Designing a minibinder against a four helix bundle protein

How does a small protein grip a helical surface where greasy side chains lie among small polar ones and charges of both signs? Burying the greasy parts is favorable, but any polar group stripped of water needs a new partner. Our target, a four helix bundle protein from Balneolales, poses this problem to a 67-residue minibinder. All structures and binding outcomes here are predicted, not measured.

The target sequence: MTNDDGIVPSSFLYISTMPFKFEKLEVWQLSIDLSAKVYSLIENMPKSEQFNLSSQIRRAVTSISLNIAEGSTGQSDPEQTRFIGYAHRSLMEVVACLMLMKDRNYLDQSSYDNLYADTEKLSAKLLAMKNYLRRNSSVSEEGESYNFEDESDIGQ

The starting binder: MTRRERRRRTRELILELAAVADDPRAFRRVLRELGAVARGDPEYTALARFFALQLGASEEEVDEVFS

Computed backbone of the complex, before any changes:
């Protein structure tokens, strides 16, 4: 805890103590929870997957959280929408990796079902957030046309 | 390095840290580079620190690297 020789002003470089705005987002919280479960799961993976499936899923699940955070950090709504889309794409990569892990017997059925349910919940929340941001940004067809299949004008 | 390039590089290093998280020597090497690149942007330093901890860095390591 002690500041070391004043090389780094402790209060300046450690602006990490305050809650980031994105920390209150449900999609963020869900993504962090998913990441923790995936990191723990990887501990049981064989070393032969170290530079393959383990590396791939760890990167993908981290990318979900990172994209949510970046979209929330000083971005316009169109940019945040784009980052939420990237987060959802990364989530799909995690789902694919989980399916492969199940196929290779690295993951029992019960653990797979629980993780899959988590990914479904996060997917729905990411899509809902993306749609909300598009309607509240410069995207001009929100709330009135037949062009929206997922339209729930009350849901947001 | 421009602010945009620093952010891109920081993001790339966070993802690389995730990719090598179970290789201690590579992890430590990437972590040090991450600290050096992120240091120019306090918000990104805080973000990089958070992900380093999530990926298994100790608090001592992140204090040293991001100081």
């Amino acid at each position: 805890m002690t500041n070391d020789d004043g090389i780094v002003p402790s209060s300046f470089l450690y602006i990490s103590t305050m809650p980031f705005k994105f920390e209150k987002l449900e999609v963020w919280q869900l993504s962090i929870d998913l990441s923790a479960k995936v990191y723990s799961l990887i501990e049981n993976m064989p070393k032969s997957e170290q530079f393959n499936l383990s590396s791939q899923i760890r990167r993908a699940v981290t990318s979900i959280s990172l994209n949510i955070a970046e979209g929330s950090t000083g971005q316009s709504d169109p940019e945040q929408t784009r980052f939420i889309g990237y987060a959802h794409r990364s989530l799909m990569e995690v789902v694919a990796c989980l399916m492969l892990m199940k196929d290779r017997n690295y993951l029992d059925q019960s653990s797979y079902d629980n993780l899959y349910a988590d990914t479904e919940k996060l997917s729905a929340k990411l899509l809902a957030m993306k749609n909300y941001l598009r309607r509240n940004s410069s995207v001009s067809e929100e709330g009135e046309s037949y062009n929206f299949e997922d339209e729930s004008d009350i849901g947001q | 390095m421009t602010r945009r390039e620093r952010r891109r590089r920081t993001r790339e290093l966070i993802l690389e840290l995730a990719a090598v998280a179970d290789d201690p020597r590579a992890f430590r090497r990437v972590l040090r580079e991450l600290g050096a690149v992120a240091r120019g942007d306090p918000e990104y330093t805080a973000l990089a620190r958070f992900f380093a901890l999530q990926l298994g860095a100790s608090e001592e390591e992140v204090d040293e690297v991001f100081s």

The binder works mainly through helices 1 and 3. Its I14, L15, L47 and F51 gather around target L66, while its F50 lies against target W28 and I32. On one flank, binder R11 and Y44 pair with target E70. On the other, binder A18, A21, D22 and L55 meet target R58. Each new design is made from the best design so far and compared with it, and only improvements are carried forward.

We begin with L15->I in helix 1, and the predicted interaction suffers. Both side chains rest against target R59, T62, S63 and L66, so the contacts alone do not explain the loss. Isoleucine branches next to the backbone, which may suit the helix less well. Leucine stays.

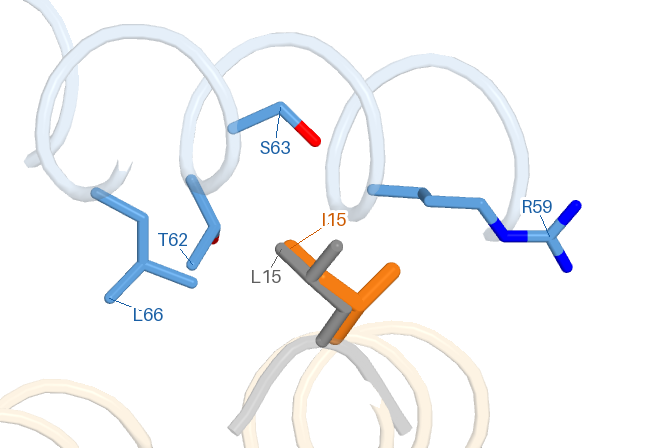
L15->I beside target R59, T62, S63 and L66, with the old side chain gray, the new one orange and target residues blue. The close-ups each come from a single predicted structure, whose polar contacts are dashed; only those that persist from model to model count as bonds in the text.

The E43->S variant, altered in helix 3, gains predicted affinity. Glutamate leans on target T73, whereas serine makes no lasting contact. The benefit may come from removing a negative charge near a surface that carries target E70. This becomes the best design so far.

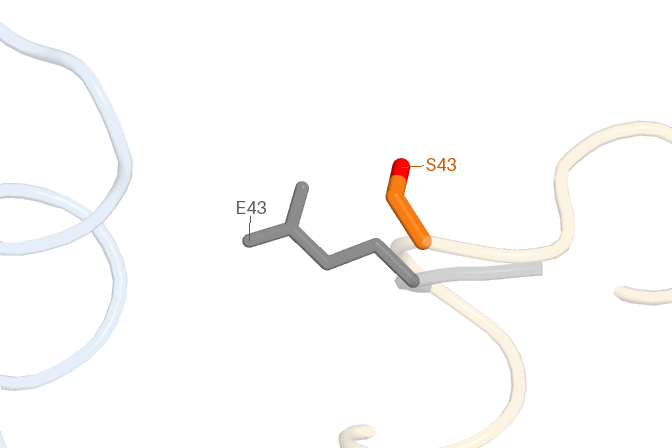
E43->S, with the old binder laid onto the new pose.

Combining A21->L, in the loop after helix 1, with F50->M in helix 3 seems to hurt modelled binding badly. Leucine touches target R58 as alanine does. Methionine keeps target W28 but trades I32 for F22 and E23. The binder shifts, losing its A19 backbone hydrogen bond to target S55 and its L55 contact with target R58. We cannot assign the blame to either replacement, and neither is kept.

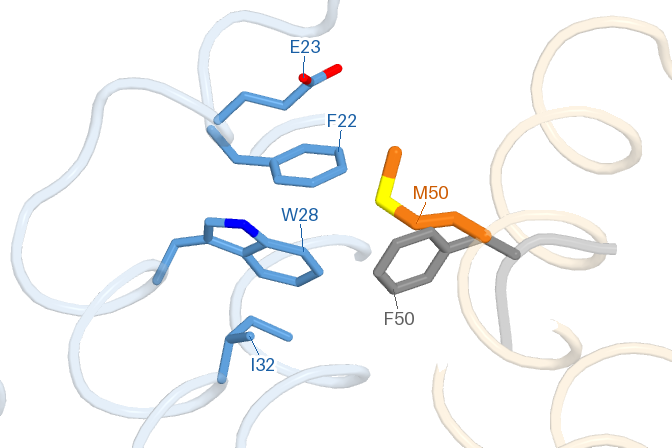
F50->M with target F22, E23, W28 and I32.

With R8->E in helix 1 and F51->M in helix 3, computed affinity decreases sharply. Binder position 8 has no steady contact before or after. Phenylalanine spans target W28, T62, S65 and L66, but methionine reaches only L66. The binder moves, and despite some new contacts, its A21 and L55 leave target R58 and its F50 leaves target I32. Losing the broad ring is a plausible cause, though the charge reversal may contribute.

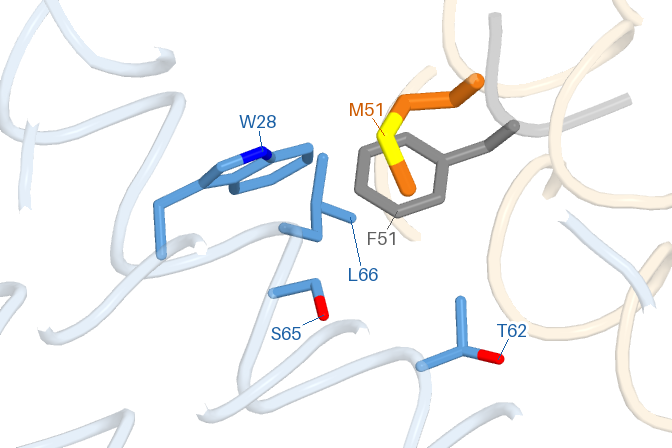
F51->M with target W28, T62, S65 and L66.

The E12->I design, changed in helix 1, is predicted to be a weaker binder than the best design so far. Neither residue holds a steady contact with the target, so the interface offers no explanation. An exposed helical position may simply suit glutamate better than a greasy, branched residue.

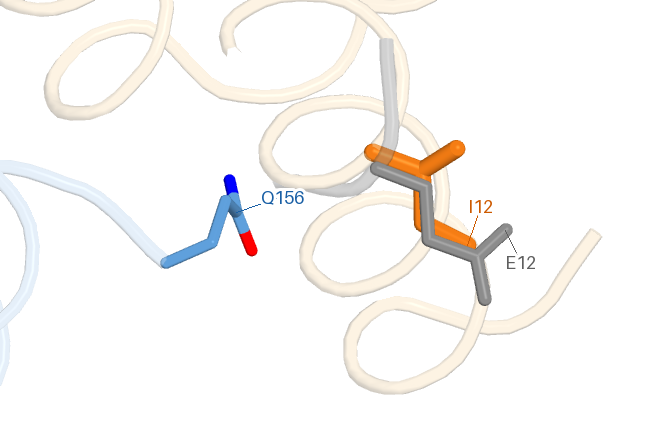
E12->I with target Q156.

Set against the best design so far, L15->T is far inferior in predicted binding. Leucine covers target R59, T62, S63 and L66, while the threonine variant cannot be placed reliably. Threonine shares isoleucine's early branch and is also smaller and more polar. Together, the two replacements suggest that both leucine's shape and its greasiness matter.

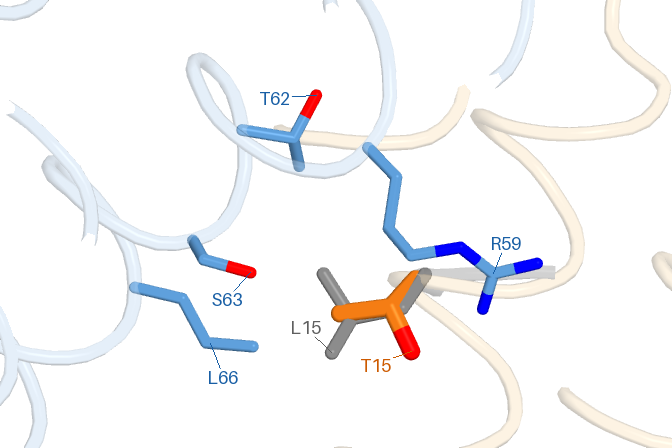
L15->T with target R59, T62, S63 and L66.

Next comes I14->L in helix 1, and the modelled interaction suffers greatly. Either isomer sits against target L66, and binder E16 even gains a salt bridge to target R59. The contacts do not account for this result. Notice that a chemically conservative replacement can still be costly.

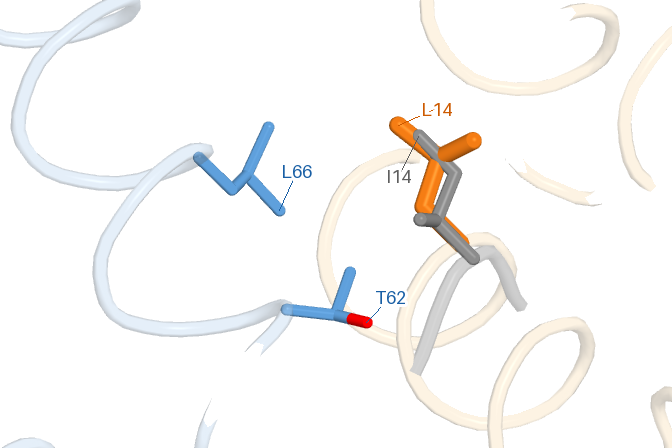
I14->L with target T62 and L66.

The R8->T variant roughly keeps its predicted affinity. Neither side chain engages the target steadily, and with no gain, arginine stays. This tolerance hints that F51->M drives the earlier paired loss, although threonine does not test the effect of a negative charge.

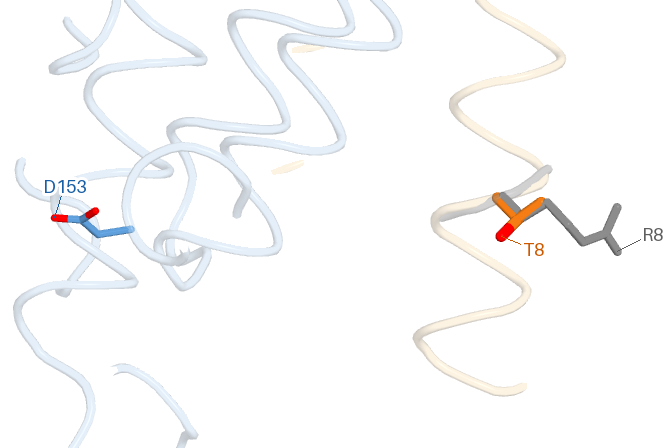
R8->T with target D153.

Making Y44->M and A46->R together in helix 3 appears to hurt predicted binding severely. Tyrosine lies against target E70 and hydrogen bonds to it, and methionine does neither. Arginine preserves alanine's contact with target F20 and adds a salt bridge to target E23, while binder L47 loses target A69. The new bridge apparently cannot offset the costs, but the two replacements are not separated here.

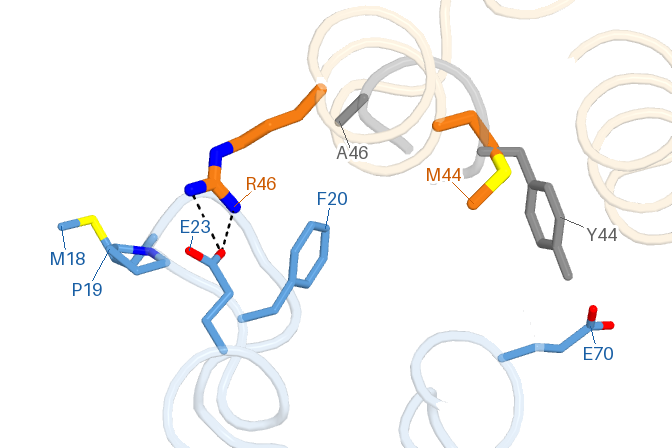
Y44->M and A46->R with target M18, P19, F20, E23 and E70.

With R7->N in helix 1, expected affinity falls steeply. Arginine only grazes target E70, yet the asparagine variant has no dependable binding position. So light a contact hardly explains the loss. Perhaps the long, positive side chain supplies an attraction that acts without close packing.

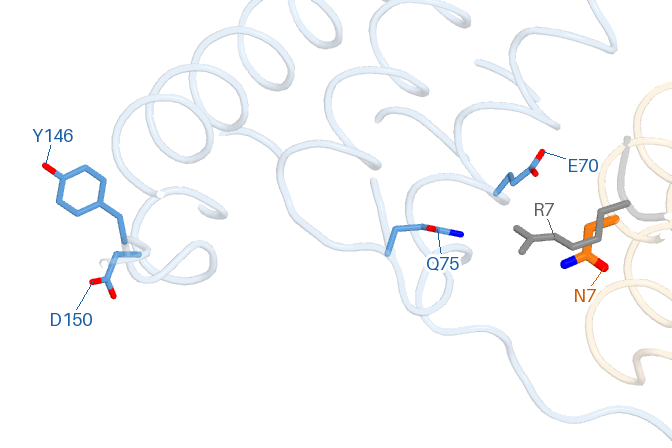
R7->N with target E70, Q75, Y146 and D150.

The Y44->R design is predicted to be a stronger binder. Tyrosine's hydrogen bond and packing with target E70 give way to a salt bridge, although binder L47 again loses target A69. Recall that methionine at this position offers that glutamate nothing. We infer that it favors a polar partner, preferably a positive one. R44 joins S43 in the best design so far.

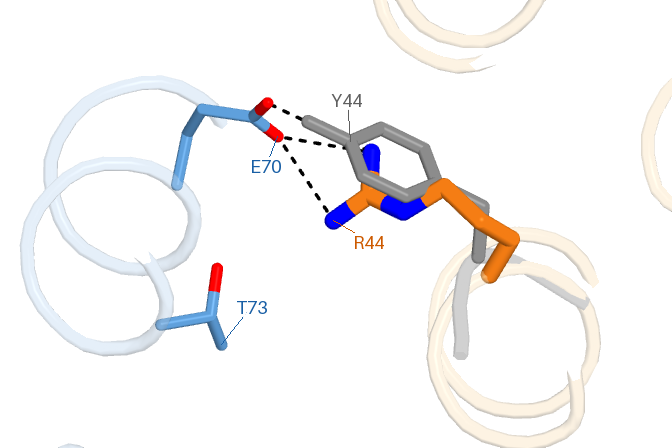
Y44->R with target E70 and T73.

Compared with that design, R11->Y in helix 1 shows far inferior computed binding. At this stage arginine rests against target L66, and with tyrosine no trustworthy arrangement emerges. Arginine offers a flexible hydrocarbon stem with a charged tip, a combination that a rigid, neutral ring probably cannot imitate.

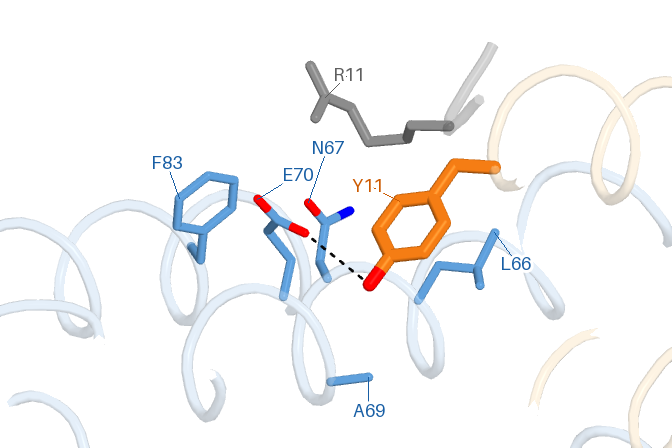
R11->Y with target L66, N67, A69, E70 and F83.

With A21->D in the loop, the predicted interaction suffers heavily. Aspartate retains alanine's contact with target R58 and adds a salt bridge to it. However, the binder shifts, and its L55 comes away from target Y39 and R58. Binder D22 already provides an acid for that arginine, so another may add little while disturbing the packing.

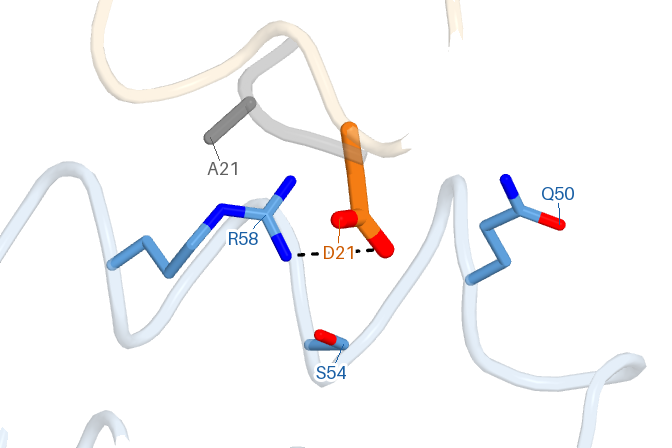
A21->D with target Q50, S54 and R58.

The L47->Y variant, altered in helix 3, loses much of its predicted affinity. Leucine now only brushes target M18, F22, L66, A69 and E70. Tyrosine presses against target F20, F22, L66 and A69 and hydrogen bonds to E70. Elsewhere, binder F50 loses target I32, binder F51 trades target T62 for A69, and binder L55 trades target R58 for T62. The larger ring seems to win its contacts at its neighbors' expense.

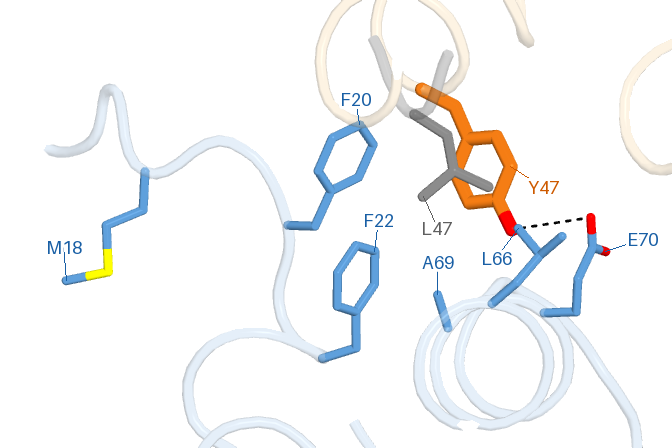
L47->Y with target M18, F20, F22, L66, A69 and E70.

The A18->Q replacement in helix 1 seems to do great harm to modelled binding. Alanine nestles against target R58 and T62, with its backbone hydrogen bonded to R58. The glutamine variant finds no convincing fit, probably because the chains approach too closely here to admit a long side chain.

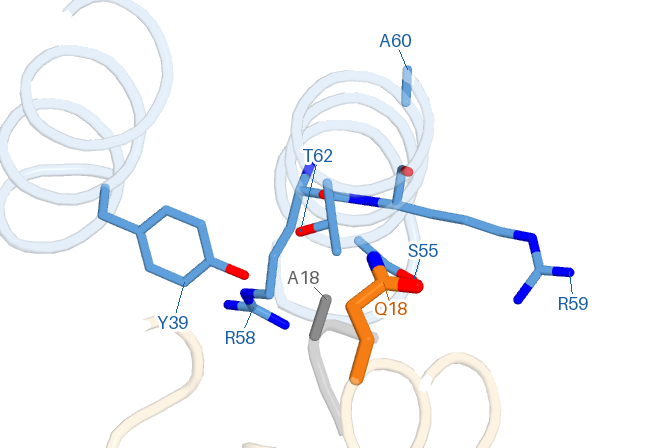
A18->Q with target Y39, S55, R58, R59 and T62.

For L47->D, computed affinity drops a long way. Leucine's light contacts include target M18, F22, L66 and E70, and with aspartate the binder's placement becomes uncertain. Burying an acid among greasy residues and beside another acid is likely to be costly. Taken with the tyrosine result, this suggests a space for a nonpolar residue of moderate size.

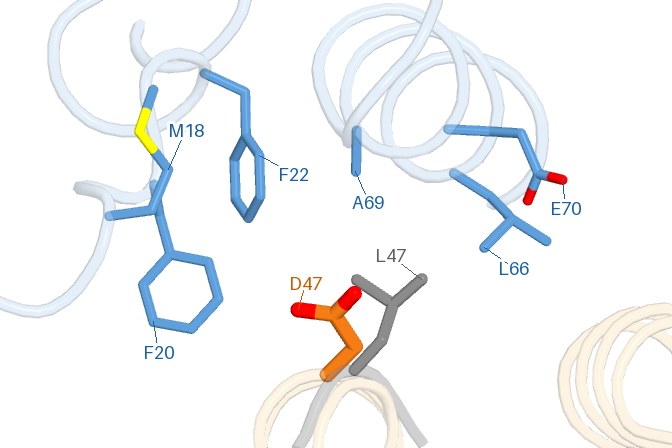
L47->D with target M18, F20, F22, L66, A69 and E70.

The F50->Y design is expected to be a much weaker binder. Phenylalanine contacts target M18, W28 and I32, and tyrosine loses M18. The binder shifts, and its L15 gains a backbone hydrogen bond to target R59. The only addition is a hydroxyl group, which may be hard to accommodate in this nonpolar patch.

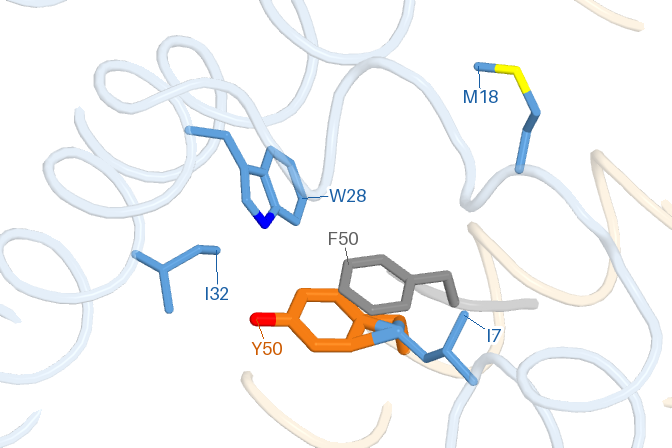
F50->Y with target I7, M18, W28 and I32.

Pairing A19->V in helix 1 with S43->W in helix 3 gives predicted binding superior to that of the best design so far. Valine exchanges alanine's backbone hydrogen bond to target S55 for packing against target R59. Where serine has no steady partner, tryptophan spreads over target F20, F22, A69 and T73. Covering this largely nonpolar patch is an appealing explanation, but neither replacement is tested alone. Both are carried forward.

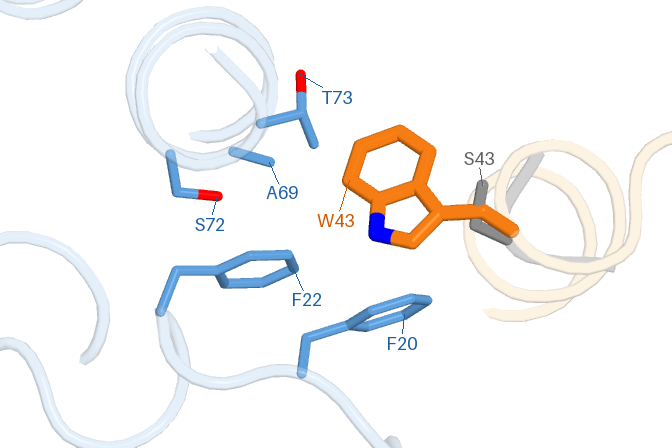
S43->W with target F20, F22, A69, S72 and T73.

With A18->G, the modelled interaction suffers badly. The backbone hydrogen bond to target R58 survives, but the packing against target R58 and T62 disappears and the binder moves. Glycine also tends to destabilize helices. Since glutamine fares poorly too, a methyl group appears to be about what this space holds.

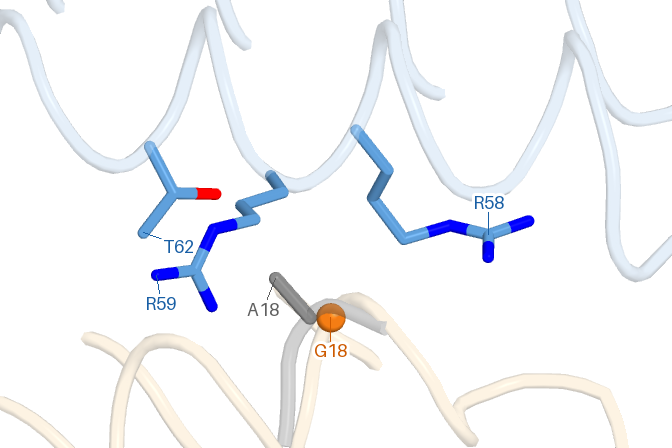
A18->G with target R58, R59 and T62.

The best design overall carries A19->V, E43->W (by way of serine) and Y44->R. Its predicted binding is far better than that of the starting binder, and its interface is modelled with confidence.

Its sequence: MTRRERRRRTRELILELAVVADDPRAFRRVLRELGAVARGDPWRTALARFFALQLGASEEEVDEVFS

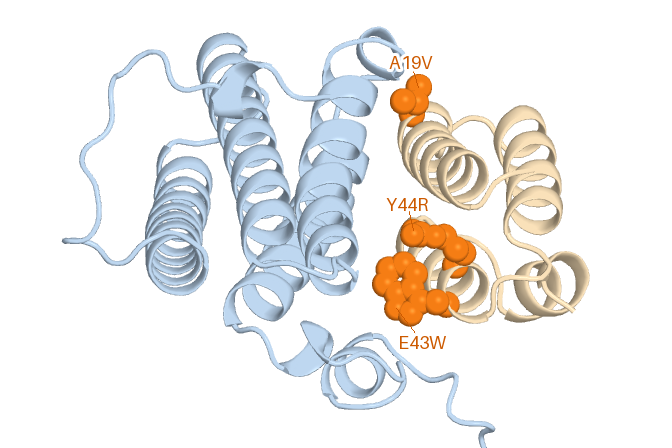
The whole final complex, with the target pale blue, the binder pale orange and the side chains that differ from the start as orange spheres.

What does this target want from a binder? The predictions favor a closely fitted nonpolar center: binder I14, L15 and F51 around target L66, binder F50 against target M18, W28 and I32, and binder L55 against target Y39 and R58. They prefer leucine at binder position 47, despite its light contacts, and alanine at positions 18 and 21. As a pair, they also favor tryptophan at binder position 43, over target F20 and F22, and valine at position 19, against target R59.

Around that center, the predictions favor complementary polar groups. Binder R44 pairs with target E70, binder R7 with target E70 and E79, and binder D22 with target R58. Binder R11 lies against target L66 and hydrogen bonds to target N67.

The predictions disfavor acids at binder positions 21, 43 and 47, polar groups in the greasy center, and swaps between leucine and isoleucine at positions 14 and 15. Designs that give up either central phenylalanine also fare poorly. Above all, they caution against adding a salt bridge or hydrogen bond where it displaces the packing nearby.